Scientist: The target is a DNA-binding response regulator from Actinomycetota, possibly just one domain of it. Its sequence is: MTSLVIASAATLVHVGLSATLGAAPDLVLVGTASTGAQARTLVADLDPDLVLIESHLYDEDPLALAAGLRQDAPHRGVVLIGAGDGQQTVAALEAGLSAYLPSSATVEMLLATIRHAAVAPGSFTAPDLARALRSRYQERQTLSPREGEVLRHLRTGASLSHIAQTLLVSESTVKTYVSRVYDKLGVHDRTQALAAAARVGLL

The starting nanobody, numbered sequentially along its chain, is: EVQLVESGGGLVQAGGSLRLFCAASGFTISGDDVAWLRQAPGKRREWVALIEDDGSTFYADSVKDRFTISRDNAKNTVSLQMNSLKPEDTAIYFCARIEGSRISLWGQGTQVTVSS

In silico complex, binder last:
């Protein structure tokens, strides 16, 4: 029997995870928390075998919470669920967590990861781990100097015509640089581009 | 039994060099990716270098151009050549076996101390 605490501010996550765990006779949900502070109290009181932390917490950084709970007890498995990007995967590994999963993970993957993390909390499981380690130096991070300048101006809210004036190029040239930045980041609009660039440390 | 054993750590003056070895026993390392990580006192673990099964290498910015990871599949080892060492390189260095989505095996670590 493996005891679990779930931490998430999202009600639908609590309902879905409770139902999923309820169908697994080897797993016992012993508490749920909607905040990091509540999670710390429950973990101190109940000493669960595993803590499952979902990235929607509003009172503190879920990674910092997870790292602290792992550091406090070597026997405790700590699994973080997030967006599934490679930067967060490496951060979870470096924080000493037991696993990092995307929210799109299947029920089978989730249960297998929970079971493994409970018996081997010092190991680390994440999809595409080697690729996540490589992605810190991927060619998508190699914007040209002009592309980097354009990206920085996009963050400030400058119009394409203002960027063109600043860089002493035509507006059509700026559109070409923007298209290349979007392609290299794998996105389709400015909002996505700024979010993607922040995730890989370009901003 | 299945294990990774690190060796080659020690005390060295700043600007010096050390070579670390990671020896696999109980399994063949040639089909696996291998990473080096380190942990300094009071700090979180930091990944340092990765070598893939095909020999491709990747490095953290803090060690790029100073450290070289290599593998010798015939000797079942991975090594880390560390040049131009700085006091901030002081840490316990660990090698880790990566199987697909998981670090399946950690070494016990070897201490590197760089004096100023």
């Amino acid at each position: 029997m493996t005891s679990l605490v779930i931490a998430s501010a999202a009600t639908l996550v609590h309902v879905g995870l409770s139902a999923t765990l309820g169908a697994a006779p080897d797993l016992v949900l012993v508490g749920t928390a909607s905040t990091g502070a509540q999670a710390r109290t429950l973990v101190a009181d109940l000493d669960p075998d595993l803590v499952l932390i979902e990235s929607h917490l509003y009172d503190e950084d879920p990674l910092a919470l997870a790292a602290g709970l792992r550091q406090d007890a070597p026997h405790r498995g700590v699994v973080l669920i997030g967006a599934g990007d490679g930067q967060q995967t490496v951060a979870a590994l470096e924080a000493g967590l037991s696993a990092y999963l995307p929210s799109s993970a299947t029920v089978e993957m989730l249960l297998a990861t929970i079971r493994h993390a409970a018996v081997a909390p010092g190991s680390f499981t994440a999809p595409d781990l080697a690729r996540a380690l490589r992605s810190r130096y991927q060619e998508r991070q190699t914007l040209s100097p002009r592309e980097g300048e354009v990206l920085r101006h996009l963050r400030t809210g400058a119009s394409l015509s203002h960027i063109a004036q600043t860089l002493l190029v035509s507006e059509s040239t700026v559109k070409t640089y923007v298209s290349r930045v979007y392609d290299k980041l794998g996105v389709h609009d400015r909002t996505q581009a700024l979010a993607a660039a922040a995730r890989v440390g370009l901003l | 039994e299945v294990q990774l054993v690190e060796s080659g750590g020690g005390l060295v003056q700043a600007g010096g060099s050390l070579r670390l070895f990671c020896a696999a026993s109980g399994f063949t390392i040639s089909g696996d990716d291998v990473a080096w990580l380190r942990q300094a006192p009071g700090k979180r673990r930091e990944w340092v270098a990765l070598i893939e099964d095909d020999g491709s290498t990747f490095y953290a910015d803090s060690v790029k151009d100073r450290f070289t990871i290599s593998r010798d599949n015939a000797k079942n080892t991975v090594s880390l050549q560390m040049n131009s060492l700085k006091p901030e390189d002081t840490a316990i260095y660990f090698c880790a076996r990566i199987e697909g989505s998981r670090i399946s095996l950690w070494g016990q670590g070897t201490q590197v101390t760089v004096s100023s």

Where is the site?

Colleague: It spans helices and loops around target residues 90 to 140. All structures and binding effects here are computed, not measured. Each mutant is compared with the template, the best design so far.

Scientist: Is the double mutant F58L and I98V predicted to gain or lose affinity?

Colleague: It is predicted to lose a lot. In the template, CDR2's F58 rests against target R134, while CDR3's I98 only grazes target L129 and L133. Both side chains shrink, which may loosen packing, but the mutant has no reliable pose and neither mutation can be singled out.

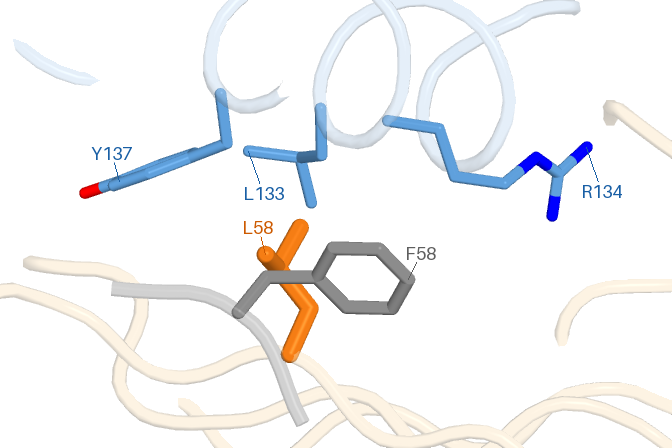
F58L near target L133, R134 and Y137, with the old side chain gray, the new one orange and target residues blue. Dashes in these pictures mark polar contacts in a single prediction; some don't hold up in repeat predictions, and the text doesn't count them.

Scientist: If E52Y were built, would it beat the template?

Colleague: Probably not; it is predicted to fall short. CDR2's E52 forms a salt bridge with target R134, which neutral tyrosine cannot replace. That may explain the loss, though the mutant's placement is uncertain.

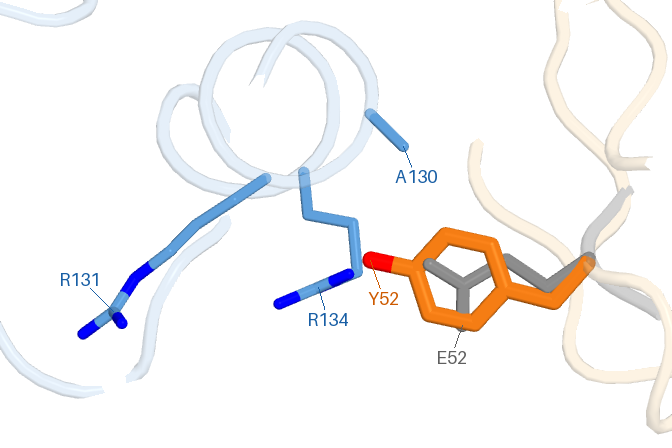
E52Y overlaid on the template's pose, near target A130, R131 and R134.

Scientist: Would Y59D with S101M help or hurt the interaction?

Colleague: Help, by prediction, so this becomes the template. CDR2 position 59 just brushes target Y137 either way. In CDR3, M101 keeps serine's backbone hydrogen bond to target A126 and adds packing against T125, A126 and P127. That looks useful, although the mutations aren't tested separately.

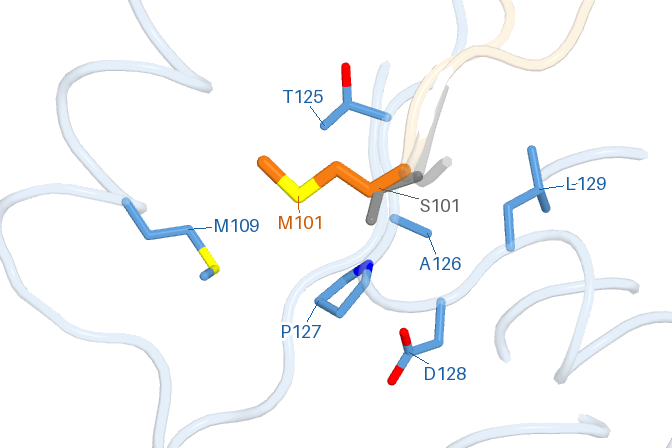
S101M near target M109 and T125 through L129.

Scientist: Is S104E modelled as a stronger or weaker binder?

Colleague: Predicted stronger, and it is carried forward. CDR3's S104 has no lasting target contact, whereas the longer glutamate reaches target H116 and hydrogen-bonds to it. That apparently outweighs binder I98 losing its packing on target L129.

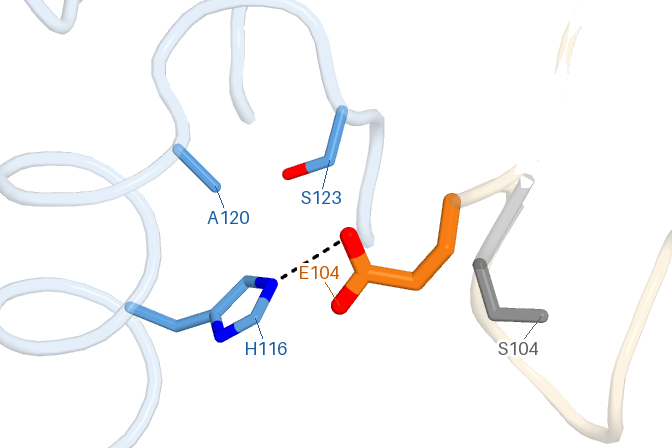
S104E near target H116, A120 and S123.

Scientist: True or false: E99Q is expected to weaken binding.

Colleague: False; predicted binding barely shifts, and the template stays. Neither residue at this CDR3 position holds a target contact, so the charge seems to matter little.

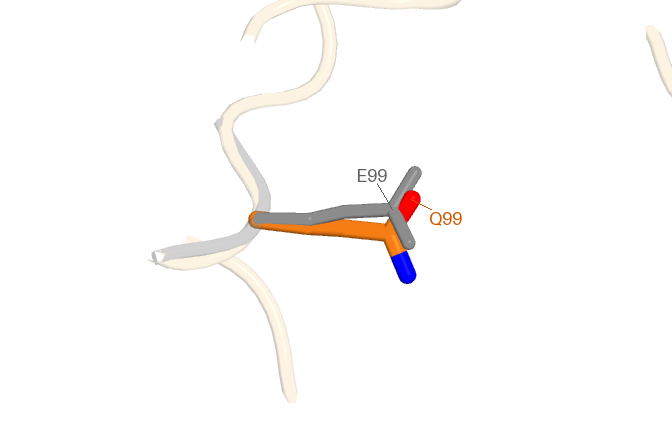
E99Q, with no target residue close enough to draw.

Scientist: Does R102S gain or lose predicted affinity?

Colleague: It is expected to lose. CDR3's R102 lies against target H116 and hydrogen-bonds to T125. Serine keeps a bond to T125 but seems too short to cover H116. Binder I98 regains target L129, apparently without compensating.

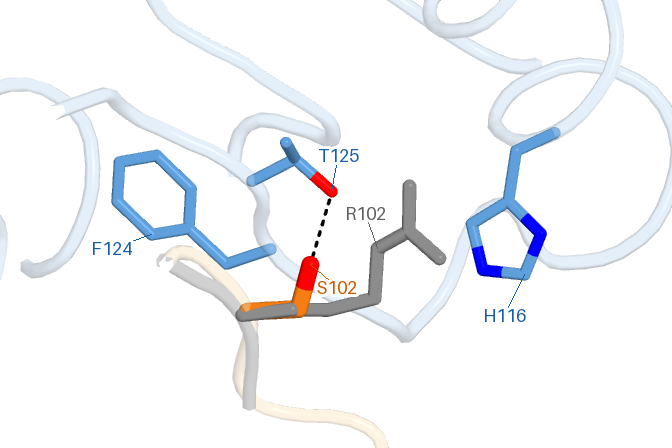
R102S near target H116, F124 and T125.

Scientist: Would an I103F mutant outdo the template?

Colleague: No, it is predicted to fall far short. At this CDR3 position, phenylalanine keeps isoleucine's packing on target L93 and L129 and its backbone bond to F124, even adding packing on F124. But other contacts go: binder R102 to target T125, E104 to H116, and W106 to L93. The bulky ring probably displaces its neighbors, despite binder R45 gaining contacts with target G96, L97 and G122.

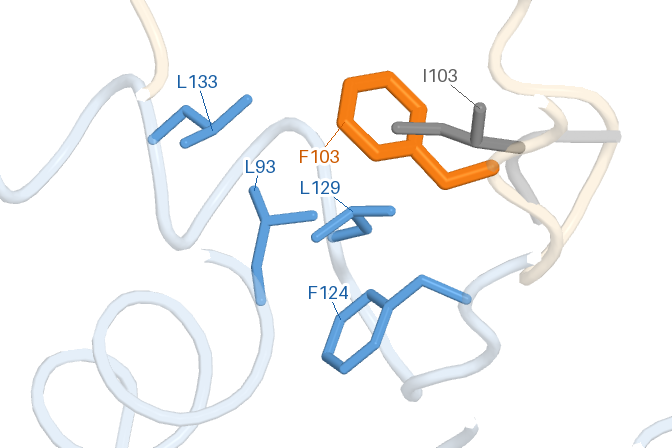
I103F near target L93, F124, L129 and L133.

Scientist: Does T57A help or hurt?

Colleague: It is predicted to help, and joins the template. Neither residue at this CDR2 position makes steady contact with the target, but nearby binder A60 gains a backbone hydrogen bond to target R140. The effect may be indirect, with the smaller side chain letting this stretch settle differently.

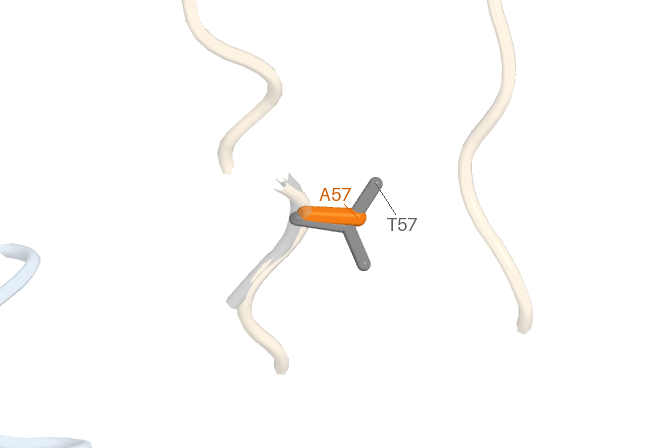
T57A, with no target residue close enough to draw.

Scientist: Is L50K with I103T expected to be stronger or weaker?

Colleague: Much weaker in the prediction. CDR2's L50 packs against target A130 and L133, while binder I103 touches target L129 and pairs backbones with F124. No dependable pose emerges for the mutant. Charged or polar groups plausibly suit these greasy surfaces poorly, but either mutation could be responsible.

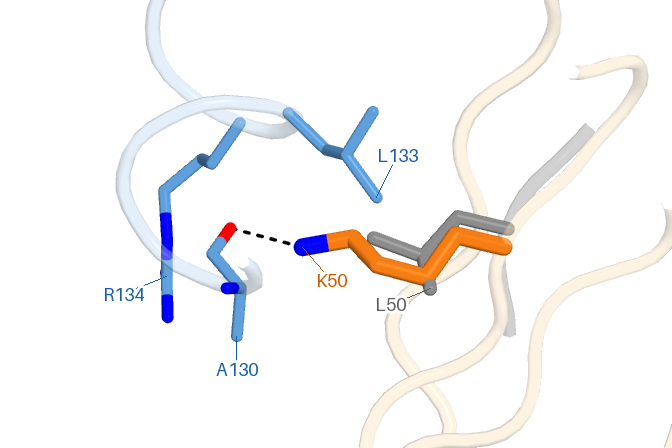
L50K near target A130, L133 and R134.

Scientist: True or false: reverting with D59Y and M101S weakens predicted binding.

Colleague: True, as modelled. In the current template, D59 has a salt bridge and a backbone bond to target R140. Tyrosine loses both, and binder A60 and K64 also leave R140. Serine keeps the backbone bond to target A126 but gives up methionine's packing on M109 and T125 through P127. Either loss could matter, and binder I103 regaining target L93 doesn't appear to offset them.

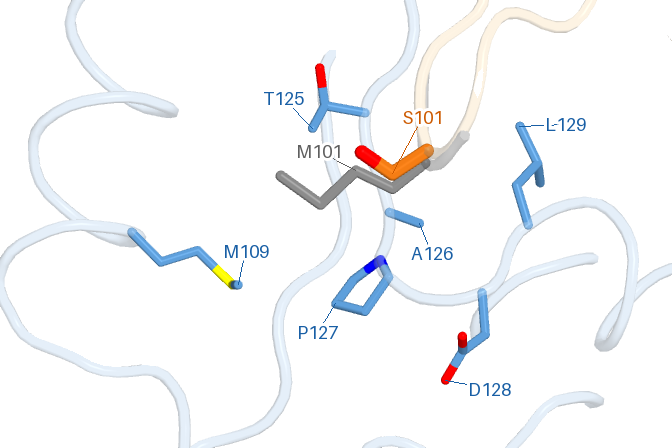
M101S near target M109 and T125 through L129.

Scientist: Is R102N predicted to gain or lose affinity?

Colleague: It is predicted to lose. Like serine, asparagine keeps a hydrogen bond to target T125 but loses the packing on H116, though binder E104 now leans on that histidine. Both mutants suggest that arginine's reach, or perhaps its charge, matters.

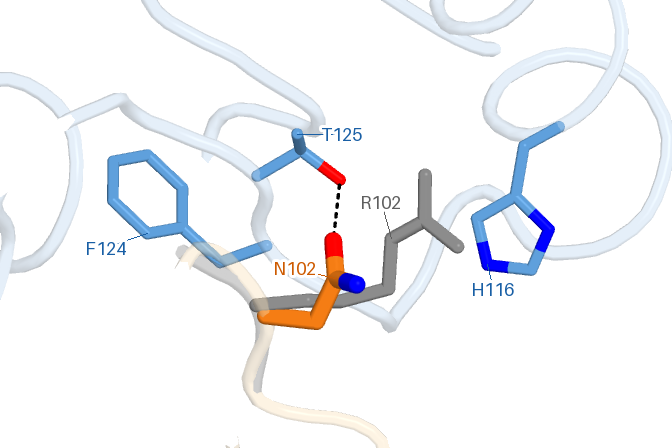
R102N near target H116, F124 and T125.

Scientist: Suppose M101F were made. Would it be expected to bind better than the template?

Colleague: Probably not; they are predicted to be about even, so methionine stays. Phenylalanine keeps the backbone bond to target A126 and packs only on T125. Methionine's wider contacts therefore seem dispensable when another large hydrophobic side chain takes its place.

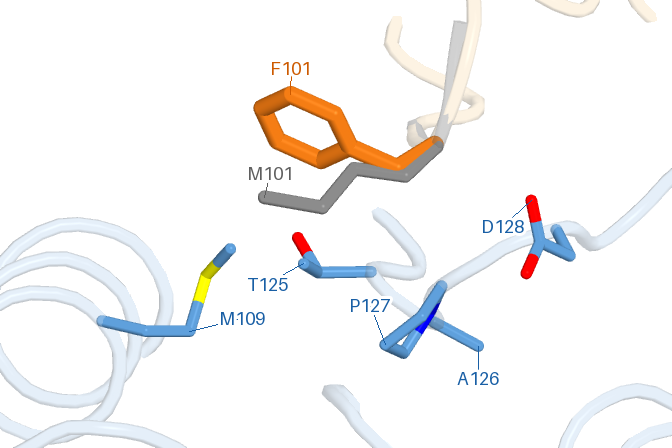
M101F near target M109 and T125 through D128.

Scientist: Would E52W plus R102L help or hurt?

Colleague: Hurt badly, the prediction says. Tryptophan cannot make E52's salt bridge to target R134, and leucine lacks the polar groups of R102, which contacts target H116 and T125. The mutant cannot be placed with confidence, so their shares are unclear, though other substitutions at each position also fare worse.

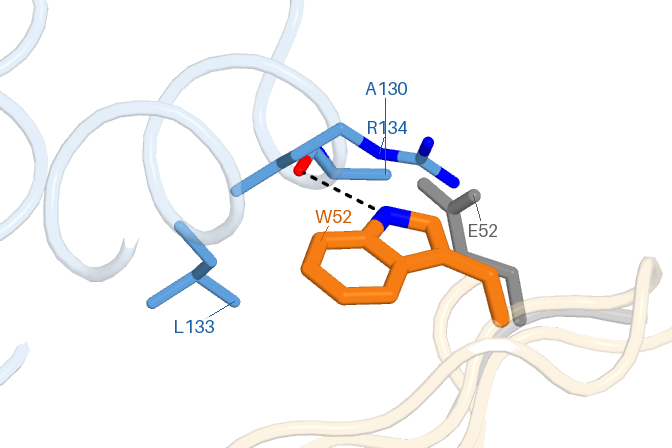
E52W near target A130, L133 and R134.

Scientist: Is D59Y with M101G predicted to bind more strongly or more weakly?

Colleague: Far more weakly, as computed. Tyrosine merely skims target Y137, and binder positions 59, 60 and 64 again lose target R140. Glycine keeps the backbone bond to target A126 without methionine's packing, while binder E104 adds packing on target H116. This mutant differs from the double reversion only at 101, so glycine's flexibility may explain the steeper drop.

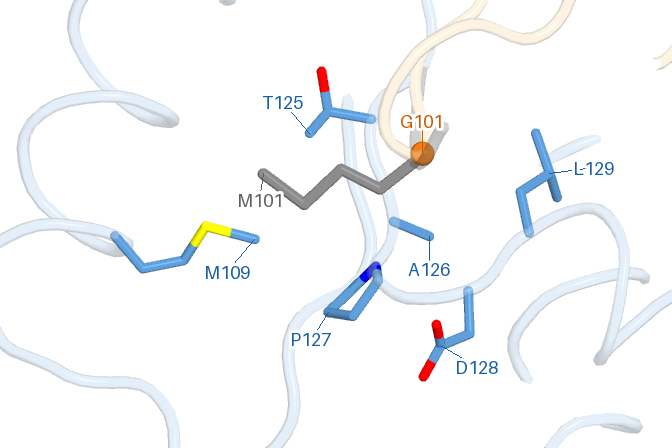
M101G near target M109 and T125 through L129.

Scientist: True or false: D59S is modelled as a weaker binder.

Colleague: False; predicted affinity roughly holds, and the template is unchanged. Serine only brushes target Y137, and the contacts of binder positions 59, 60 and 64 with target R140 vanish. That salt bridge thus seems optional, perhaps partly because the repulsion between K64 and R140 goes too. This points toward position 101 in the D59Y double mutants, although tyrosine could carry its own cost.

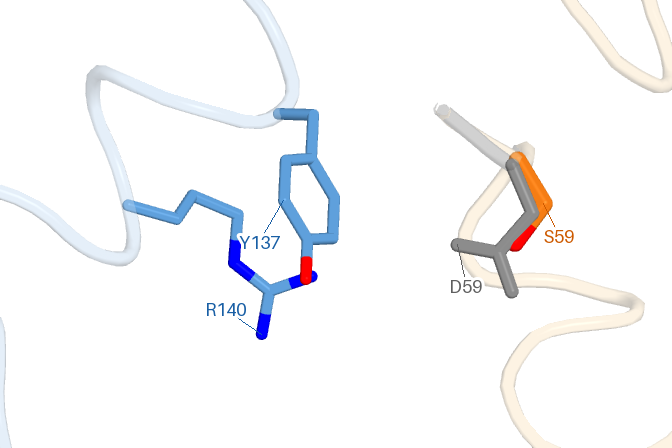
D59S near target Y137 and R140.

Scientist: Which design is best overall?

Colleague: The one carrying T57A, Y59D, S101M and S104E. It has a confidently modelled interface and is predicted to bind far better than the start. Its sequence is: EVQLVESGGGLVQAGGSLRLFCAASGFTISGDDVAWLRQAPGKRREWVALIEDDGSAFDADSVKDRFTISRDNAKNTVSLQMNSLKPEDTAIYFCARIEGMRIELWGQGTQVTVSS

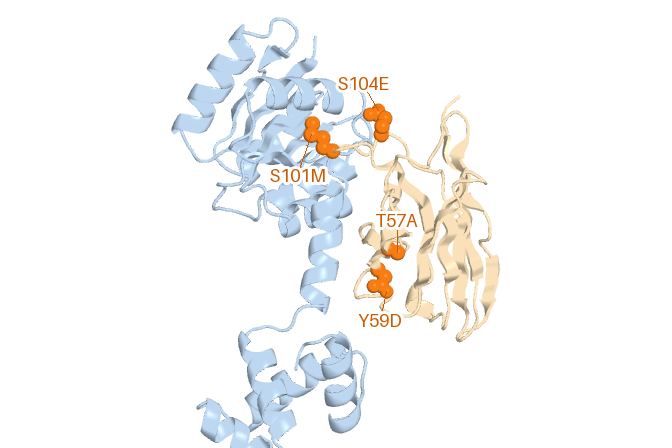
The final complex, with the target pale blue, the binder pale orange and side chains that differ from the start as orange spheres.

Scientist: What does this target want from a binder?

Colleague: The predictions favor hydrophobic cover for target L93, L129 and L133, supplied by binder L50, I98 and I103 with the unvaried framework residues L37, W47 and W106. Target R134 appears to want an acid at binder 52, with F58 packed alongside.

In CDR3, they favor backbone pairing with target F124 and A126, methionine or phenylalanine at 101, and isoleucine at 103. Arginine at 102 and glutamate at 104 together engage target H116. In CDR2, alanine is preferred to threonine at 57. Position 59 accepts aspartate or serine, and CDR3's 99 accepts glutamate or glutamine.

Avoid aromatics at 52 and 103, and shorter side chains at 102. On the less certain evidence of double mutants, also avoid serine or glycine at 101, shrinking 58 and 98 together, and making 50 and 103 polar.